Designing an antibody Fv against an archaeal thioesterase superfamily protein

The starting design is an antibody Fv whose heavy chain (HC) and light chain (LC) sit side by side against a thioesterase superfamily protein from a Euryarchaeota archaeon. Every structure and every verdict on binding here comes from computation, and none from experiment.

The target sequence is: MRLDHDLVSSVLKTDGFLRSFKLLGSTIKHDSVQIVIELTDNLLRVGSIMNGGAIATIIDFAGGLAVMNDESVLNEVTTNLSIQYISPVSKGPVTVDAKVLKRGKTISFVQIDIHDADHVLCATALGTWFIFR

The starting design is: VH: DVQLQESGPSLVKPSQTLSLTCSVTGDLRTVDILSWIRKFPGNRLEYMGYVSKSGYTYYNPSLKSRISITRDTSKNQYYLDLNSVTTEDTATYYCANDDLDYWGQGTLVTVSA VL: DIVLTQSPATLSVTPGNSVSLSCRASQSVSDVLHWYQQKSHESPRLLIKAATTRMSGIPSRFSGSGSGTDFTLSINSVETEDFGMYFCQQDIKNPYTFGGGTKLEIK

The predicted pose of the binder on its target:
Amino acid sequence: MRLDHDLVSSVLKTDGFLRSFKLLGSTIKHDSVQIVIELTDNLLRVGSIMNGGAIATIIDFAGGLAVMNDESVLNEVTTNLSIQYISPVSKGPVTVDAKVLKRGKTISFVQIDIHDADHVLCATALGTWFIFR
Amino acid sequence: DVQLQESGPSLVKPSQTLSLTCSVTGDLRTVDILSWIRKFPGNRLEYMGYVSKSGYTYYNPSLKSRISITRDTSKNQYYLDLNSVTTEDTATYYCANDDLDYWGQGTLVTVSA
Amino acid sequence: DIVLTQSPATLSVTPGNSVSLSCRASQSVSDVLHWYQQKSHESPRLLIKAATTRMSGIPSRFSGSGSGTDFTLSINSVETEDFGMYFCQQDIKNPYTFGGGTKLEIK
């Protein structure tokens, strides 16, 4: 699938689970996807920091986008995510950077990083996706 | 439960900058994005652009970088500037929230010599 | 830009009768199409979100249907307060766009 900003926006707005994320921008390259989202109130937990589940969700989404940005890929499913929550995310916008480390025949490997408005690394993840061709 | 209200001049001369303010009161949690929309004579609506609560902007390419949307979080106010106006910019201008479900009352701006 | 074409431009109806308003998109908008009512000297009012979801406080005589490129707003048993302009709007793709409107008027 060839990815562009309008397709990223379409996926977020049509998915019943993901439509609560407010996309501000995206940058798509051959092996990387960056998305920028607003830190909206519905993403916050008690204490006014981004919910760890919301962080995991946007990481999984961004990694899947990076994998799907390949014309030979028909579909993907997440097989593993390992997330380190390094610092609280308390100030938006939130930047999510997904970089493909390797495109295997059946498994792709992606690193995903979360930065806050001050460009602080707030979370980092390694994940794997099973590829349907 | 959010109220939006546009304010600014009703008459602007060609080549000047049209400047409007949107004042927001009530439950600000429903305004993560503030949009500007205008309605031309003849009932044509045009989405102009937005600013997010974090300052991120989007502008309709049709406005050819004549547009600027800004905010002052200390005043809960949002601003529209449209440069180099012509009579074709005569319209009713509205501000609205994220989902365009809360709108201001609108303000008619006439561009005339 | 995604062009939304509304038809008819004007629809004359006797109160108590039912009507359907059409909106056709130049490319698929999935279900990300919304319907607004605008009466004279008022702001637009969101009636139907995401093709089919009626907003709180909107009478049940209003309903929406369709997906992809073809959408319909239906009004069963039109009442006198229903006369005015109706617009469809998409926000799946920037720039967001509106249809040209359908004027619903008394016959």
């Amino acid at each position: 699938m060839r990815l562009d900003h309008d397709l990223v926006s379409s996926v977020l707005k049509t998915d019943g689970f993901l439509r609560s994320f407010k996309l501000l921008g995206s940058t798509i390259k051959h092996d990387s996807v960056q998305i920028v989202i607003e830190l909206t109130d519905n993403l916050l937990r008690v204490g006014s920091i981004m919910n760890g589940g919301a962080i995991a969700t946007i990481i999984d989404f961004a990694g899947g986008l990076a994998v799907m940005n390949d014309e030979s890929v028909l579909n993907e499913v997440t097989t593993n995510l390992s997330i380190q929550y390094i610092s609280p995310v308390s100030k938006g916008p939130v930047t999510v950077d997904a970089k493909v480390l390797k495109r295997g025949k059946t498994i792709s490997f992606v690193q995903i990083d979360i930065h806050d408005a001050d460009h602080v690394l707030c979370a980092t993840a390694l994940g794997t996706w099973f590829i349907f061709r | 439960d959010v109220q939006l209200q546009e304010s600014g001049p009703s008459l602007v001369k060609p080549s000047q900058t049209l400047s409007l303010t949107c004042s927001v009161t009530g439950d600000l949690r429903t305004v993560d994005i503030l949009s500007w929309i205008r309605k031309f004579p003849g009932n044509r609506l045009e989405y102009m652009g937005y600013v997010s609560k974090s300052g991120y902007t989007y502008y309709n390419p049709s406005l050819k970088s004549r547009i600027s949307i800004t905010r002052d979080t200390s005043k809960n106010q949002y601003y529209l500037d449209l440069n180099s106006v012509t009579t074709e910019d005569t319209a009713t201008y509205y501000c609205a929230n994220d989902d365009l479900d809360y709108w201001g009352q609108g303000t008619l701006v006439t561009v005339s010599a | 830009d995604i062009v939304l074409t509304q038809s008819p431009a004007t629809l004359s109806v006797t109160p108590g009768n039912s009507v359907s308003l059409s909106c056709r998109a130049s490319q698929s908008v999935s279900d990300v199409l919304h319907w607004y009512q605008q009466k004279s000297h008022e702001s637009p009012r969101l009636l139907i979100k995401a093709a089919t979801t009626r907003m709180s406080g909107i009478p049940s005589r209003f309903s929406g249907s369709g997906s992809g490129t073809d959408f319909t707003l239906s009004i069963n048993s039109v009442e006198t307060e229903d006369f005015g302009m109706y617009f469809c709007q998409q926000d799946i793709k920037n720039p967001y766009t509106f249809g040209g409107g359908t004027k619903l008027e008394i016959k």

Residues are numbered sequentially along each chain, rather than by an antibody scheme. The LC lies along a target helix. LC Lys93 meets target Asp6, LC Ile92 rests against target Ser10 and Thr14, and target Lys13 is held by a salt bridge from LC Asp91 and a hydrogen bond from LC Tyr96. HC Asp98 and Asp99 pair with target Lys22, while HC Arg29, Asp32, Lys53 and Ser54 follow the target stretch from Glu38 to Asp41. HC Tyr56 covers target Leu24, Gly25 and Val36. Each trial alters the best design so far, called the reference, and is compared with it.

What happens with LC p.Lys93Tyr, which replaces the CDR-L3 lysine lying against target Asp6? The substitution is predicted to impair binding, and the starting design remains the reference. The modelled complex is too uncertain to show where the tyrosine goes. A flexible, positive side chain plausibly suits the acidic Asp6 better than a neutral ring does.

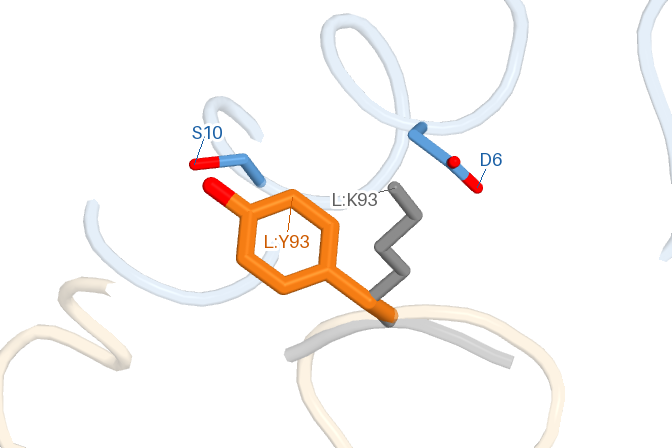
LC p.Lys93Tyr near target Asp6 and Ser10, with the old side chain in gray, the new one in orange and target residues in blue. Dashes in these pictures mark polar contacts in a single prediction; only those that persist from model to model count as bonds in the text.

How does HC p.Lys53Gln fare, given that this CDR-H2 lysine touches target Glu38 and hydrogen bonds to the backbone of target Leu39? It is predicted to impair binding and is dropped. No reliable placement emerges for the variant. Glutamine can still donate hydrogen bonds, but it is shorter and uncharged, so reach or positive charge may matter along this acidic stretch.

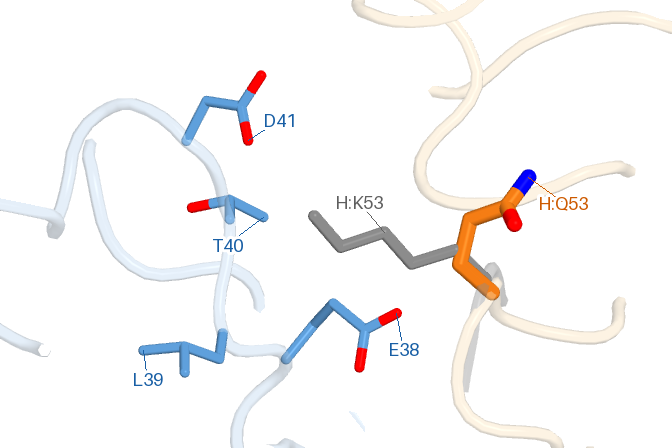
HC p.Lys53Gln with target Glu38, Leu39, Thr40 and Asp41.

Now take LC p.Asp31Gln together with LC p.Val32Asn. In CDR-L1, Asp31 only grazes target Arg19, and Val32 just reaches target Lys13 and Thr14. What do two amides do here? The pair is predicted to impair binding, so neither is kept. The binding geometry is unresolved. Losing a negative charge near Arg19 could be costly, as could making a small hydrophobic residue polar, and this trial cannot separate the two.

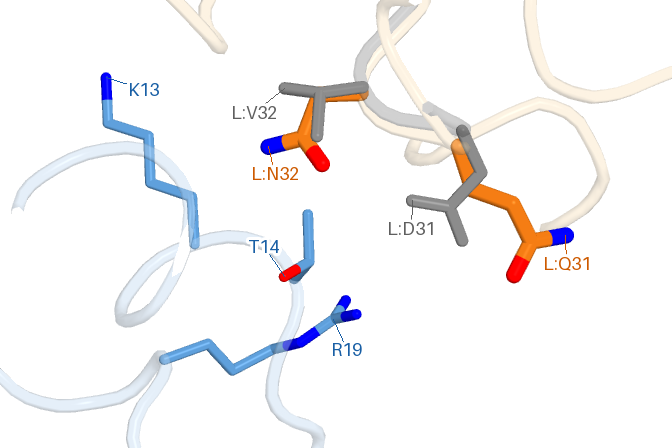
LC p.Asp31Gln and p.Val32Asn with target Lys13, Thr14 and Arg19.

What about LC p.Val32Phe alone, at that same light contact with target Lys13 and Thr14? This is predicted to impair binding severely, and valine stays. There is no trustworthy structure to inspect, but the ring may be too large for the space beside the helix. A residue that hardly meets the target does not necessarily have room to grow.

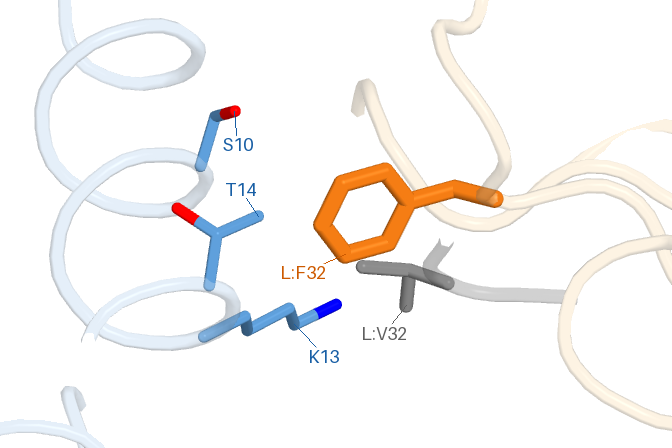
LC p.Val32Phe with target Ser10, Lys13 and Thr14.

In CDR-L3, LC Ile92 rests on target Ser10 and Thr14. Where does LC p.Ile92Tyr lead? It too is predicted to impair binding, leaving the reference as it is. The variant cannot be positioned with confidence. One reading is that the compact, branched shape of isoleucine fits this helix surface in a way that a long, flat ring cannot.

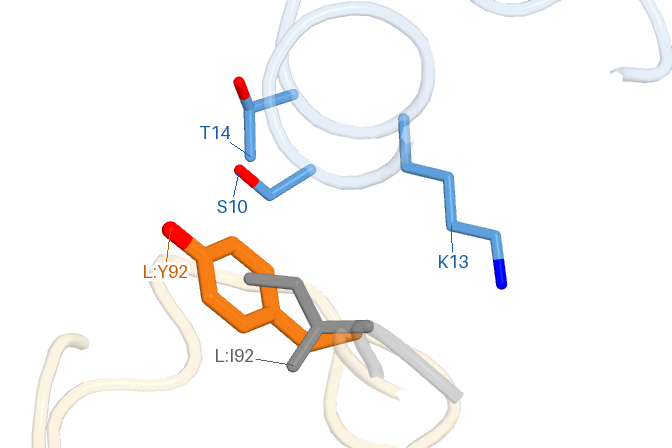
LC p.Ile92Tyr with target Ser10, Lys13 and Thr14.

HC Asp32, in CDR-H1, touches target Thr40. What follows from HC p.Asp32Tyr? Predicted binding is essentially unchanged, and the substitution is not adopted. The tyrosine spreads across target Lys22, Glu38 and Thr40 and hydrogen bonds to target Asp41, including its backbone. Meanwhile HC Lys53 loses both its contact with Glu38 and its bond to the Leu39 backbone. The gains and losses appear to cancel, which is why a substitution must be judged along with its neighbours.

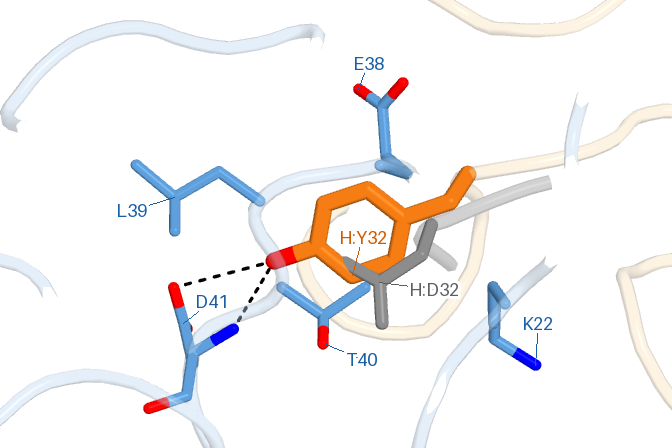
HC p.Asp32Tyr with target Lys22, Glu38, Leu39, Thr40 and Asp41.

HC Thr30, in the same loop, has no persistent contact with the target. What is the effect of HC p.Thr30Pro? The substitution is predicted to improve binding, and this design becomes the reference. Proline makes no steady contact either, so contacts do not explain the gain. Its ring restricts the backbone and might hold CDR-H1 in a shape that presents HC Arg29 and Asp32 well.

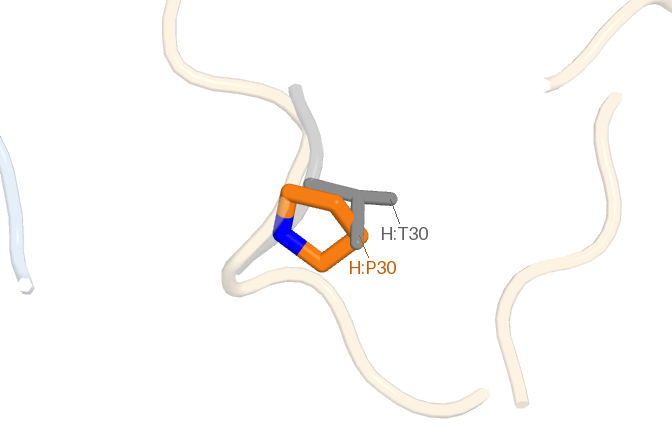
HC p.Thr30Pro, with no target residue close enough to be drawn.

What if HC p.Tyr56Thr is combined with LC p.Asp91Ser? In the reference, HC Tyr56 covers target Leu24, Val36 and Pro93, while LC Asp91 holds target Lys13 through a salt bridge and a backbone hydrogen bond. The pair leaves predicted binding about level and is not carried forward. Threonine reaches only Leu24, and serine keeps the backbone bond without the salt bridge. Elsewhere, LC Lys93 gains a salt bridge to target Asp6. That may offset the losses, or the lost contacts may matter less than their appearance suggests.

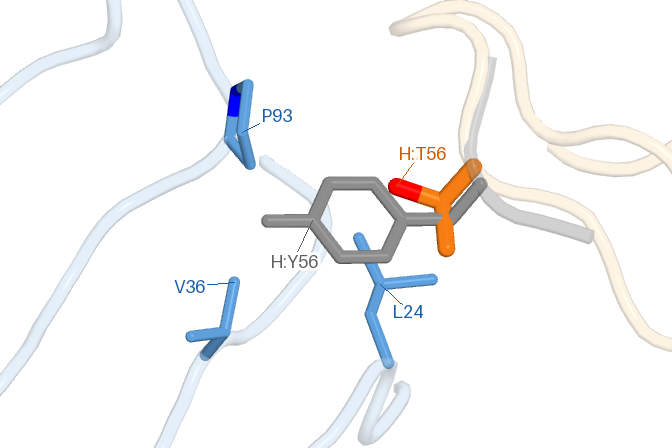
HC p.Tyr56Thr, one of the paired substitutions, with target Leu24, Val36 and Pro93.

Returning to HC Asp32 and its contact with target Thr40, how does HC p.Asp32Met compare? It is predicted to impair binding and is set aside. Methionine touches target Glu38 as well as Thr40, but HC Ser52 loses a hydrogen bond to Glu38 and HC Lys53 loses its bond to the Leu39 backbone. Like tyrosine, it seems to disturb the neighbouring polar network, but it supplies no hydrogen bonds in return.

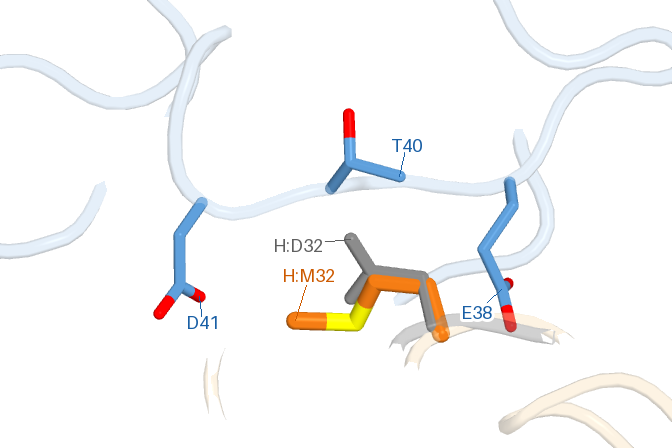
HC p.Asp32Met with target Glu38, Thr40 and Asp41.

Consider HC p.Asp32Asn alongside LC p.Ser30Asn, where the aspartate touches target Thr40 and the CDR-L1 serine only brushes target Thr14. What comes of these asparagines? Together they are predicted to improve binding, and both enter the reference. HC Asn32 keeps the Thr40 contact, and LC Asn30 lies against Thr14 and hydrogen bonds to it, although HC Asp98 loses its salt bridge to target Lys22. The new bond may help, and so may removing a negative charge near target Glu38 and Asp41. Neither substitution is tested alone, so the credit belongs to the pair.

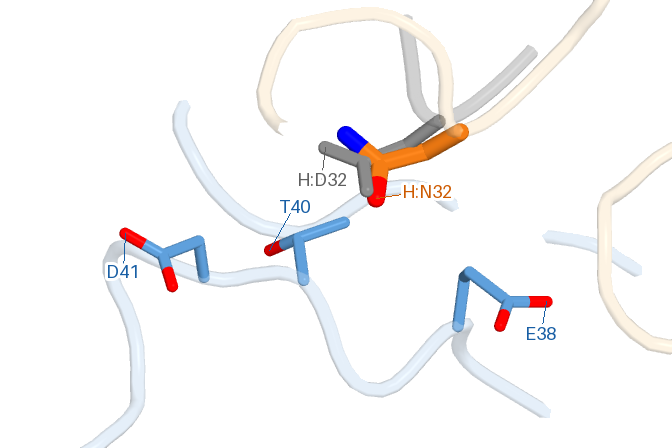
HC p.Asp32Asn, one of the paired substitutions, with target Glu38, Thr40 and Asp41.

What does HC p.Asn32Leu do in company with LC p.Ala50Gln? The asparagine touches target Thr40, and the alanine, in CDR-L2, scarcely reaches target Arg19. This combination is predicted to impair binding greatly, and both substitutions are discarded. The model offers no dependable arrangement of the complex. A nonpolar leucine in polar surroundings would echo the methionine result, but the glutamine could equally be responsible.

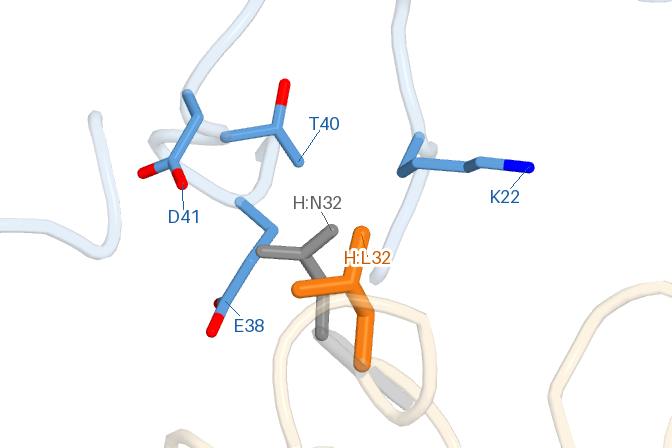
HC p.Asn32Leu, one of the paired substitutions, with target Lys22, Glu38, Thr40 and Asp41.

LC Ile92 now rests on target Ser10 alone. What does its isomer bring in LC p.Ile92Leu? The exchange is predicted to impair binding, so isoleucine is retained. Leucine touches the same Ser10, and the contacts therefore leave the difference unexplained. Taken with the tyrosine result, this suggests that the branch close to the backbone in isoleucine matters for the fit or for the shape of the loop.

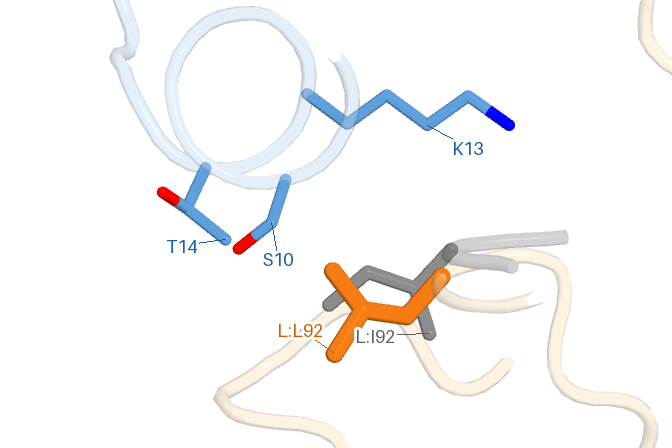
LC p.Ile92Leu with target Ser10, Lys13 and Thr14.

And LC p.Ala50Tyr, at the alanine on the fringe of target Arg19? This substitution is predicted to improve binding and joins the reference. Tyrosine now lies against Arg19. An aromatic ring offers a broad surface to arginine's long chain and can attract its positive charge, which probably explains why extra size pays here.

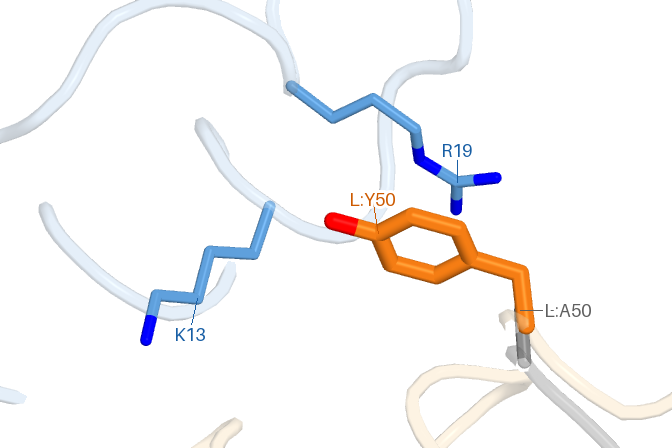
LC p.Ala50Tyr with target Lys13 and Arg19.

What happens when HC p.Asn32His, at the contact with target Thr40, is paired with LC p.Tyr50Ala, at the contact with target Arg19? The pair is predicted to impair binding by a wide margin, and the reference stands. Histidine still touches Thr40, whereas alanine again falls almost short of Arg19. Giving up the tyrosine probably accounts for some of the decline, as the previous trial isolates its benefit. Histidine may add to the loss, though its contacts do not show how.

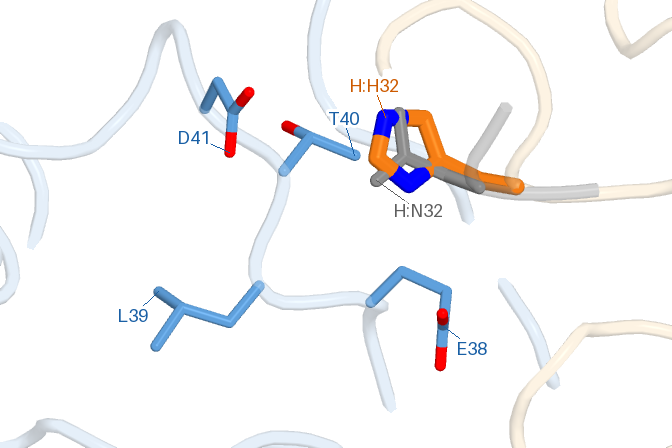
HC p.Asn32His, one of the paired substitutions, with target Glu38, Leu39, Thr40 and Asp41.

The best design overall thus carries HC p.Thr30Pro, HC p.Asp32Asn, LC p.Ser30Asn and LC p.Ala50Tyr. It is predicted to improve binding greatly over the start, and its interface is modelled with confidence. In it, LC Asp31 also forms a salt bridge with target Arg19, and LC Val32 sits against target Lys13.

Its sequence is: VH: DVQLQESGPSLVKPSQTLSLTCSVTGDLRPVNILSWIRKFPGNRLEYMGYVSKSGYTYYNPSLKSRISITRDTSKNQYYLDLNSVTTEDTATYYCANDDLDYWGQGTLVTVSA VL: DIVLTQSPATLSVTPGNSVSLSCRASQSVNDVLHWYQQKSHESPRLLIKYATTRMSGIPSRFSGSGSGTDFTLSINSVETEDFGMYFCQQDIKNPYTFGGGTKLEIK

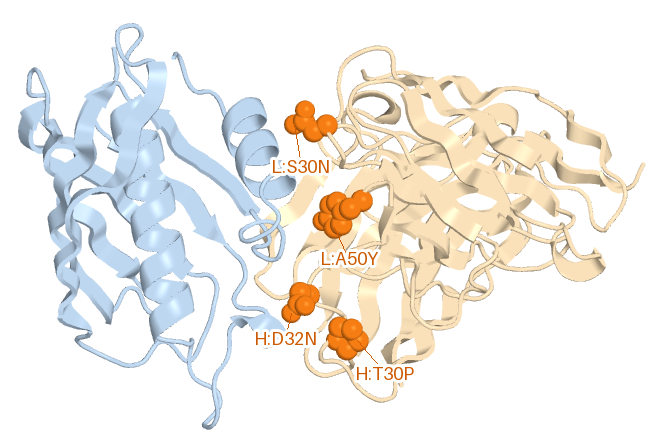
The whole final complex, with the target in pale blue, the binder in pale orange and the side chains that differ from the start as orange spheres.

What, then, does this target want from a binder? Along its helix, the predictions favor a positive LC Lys93 near Asp6, a branched LC Ile92 on Ser10 and a small LC Val32 beside Lys13. Target Arg19 suits an aromatic ring at LC position 50, with acidic LC Asp31 nearby. Around target Glu38 to Asp41, they favor HC Lys53 with its hydrogen bonds undisturbed, and proline at HC position 30 just off the interface. Asparagines at HC position 32 and LC position 30, facing target Thr40 and Thr14, are favored as a pair.

The modelled interface also keeps HC Asp99 paired with target Lys22, LC Asp91 and Tyr96 on target Lys13, and HC Tyr56 over the hydrophobic patch at target Leu24, although HC Tyr56 and LC Asp91 can be replaced together with little predicted change. The predictions argue against aromatic rings at LC positions 32, 92 and 93, leucine at LC position 92, glutamine at HC position 53, and a nonpolar side chain at HC position 32 that gains contact at the expense of its neighbours' hydrogen bonds.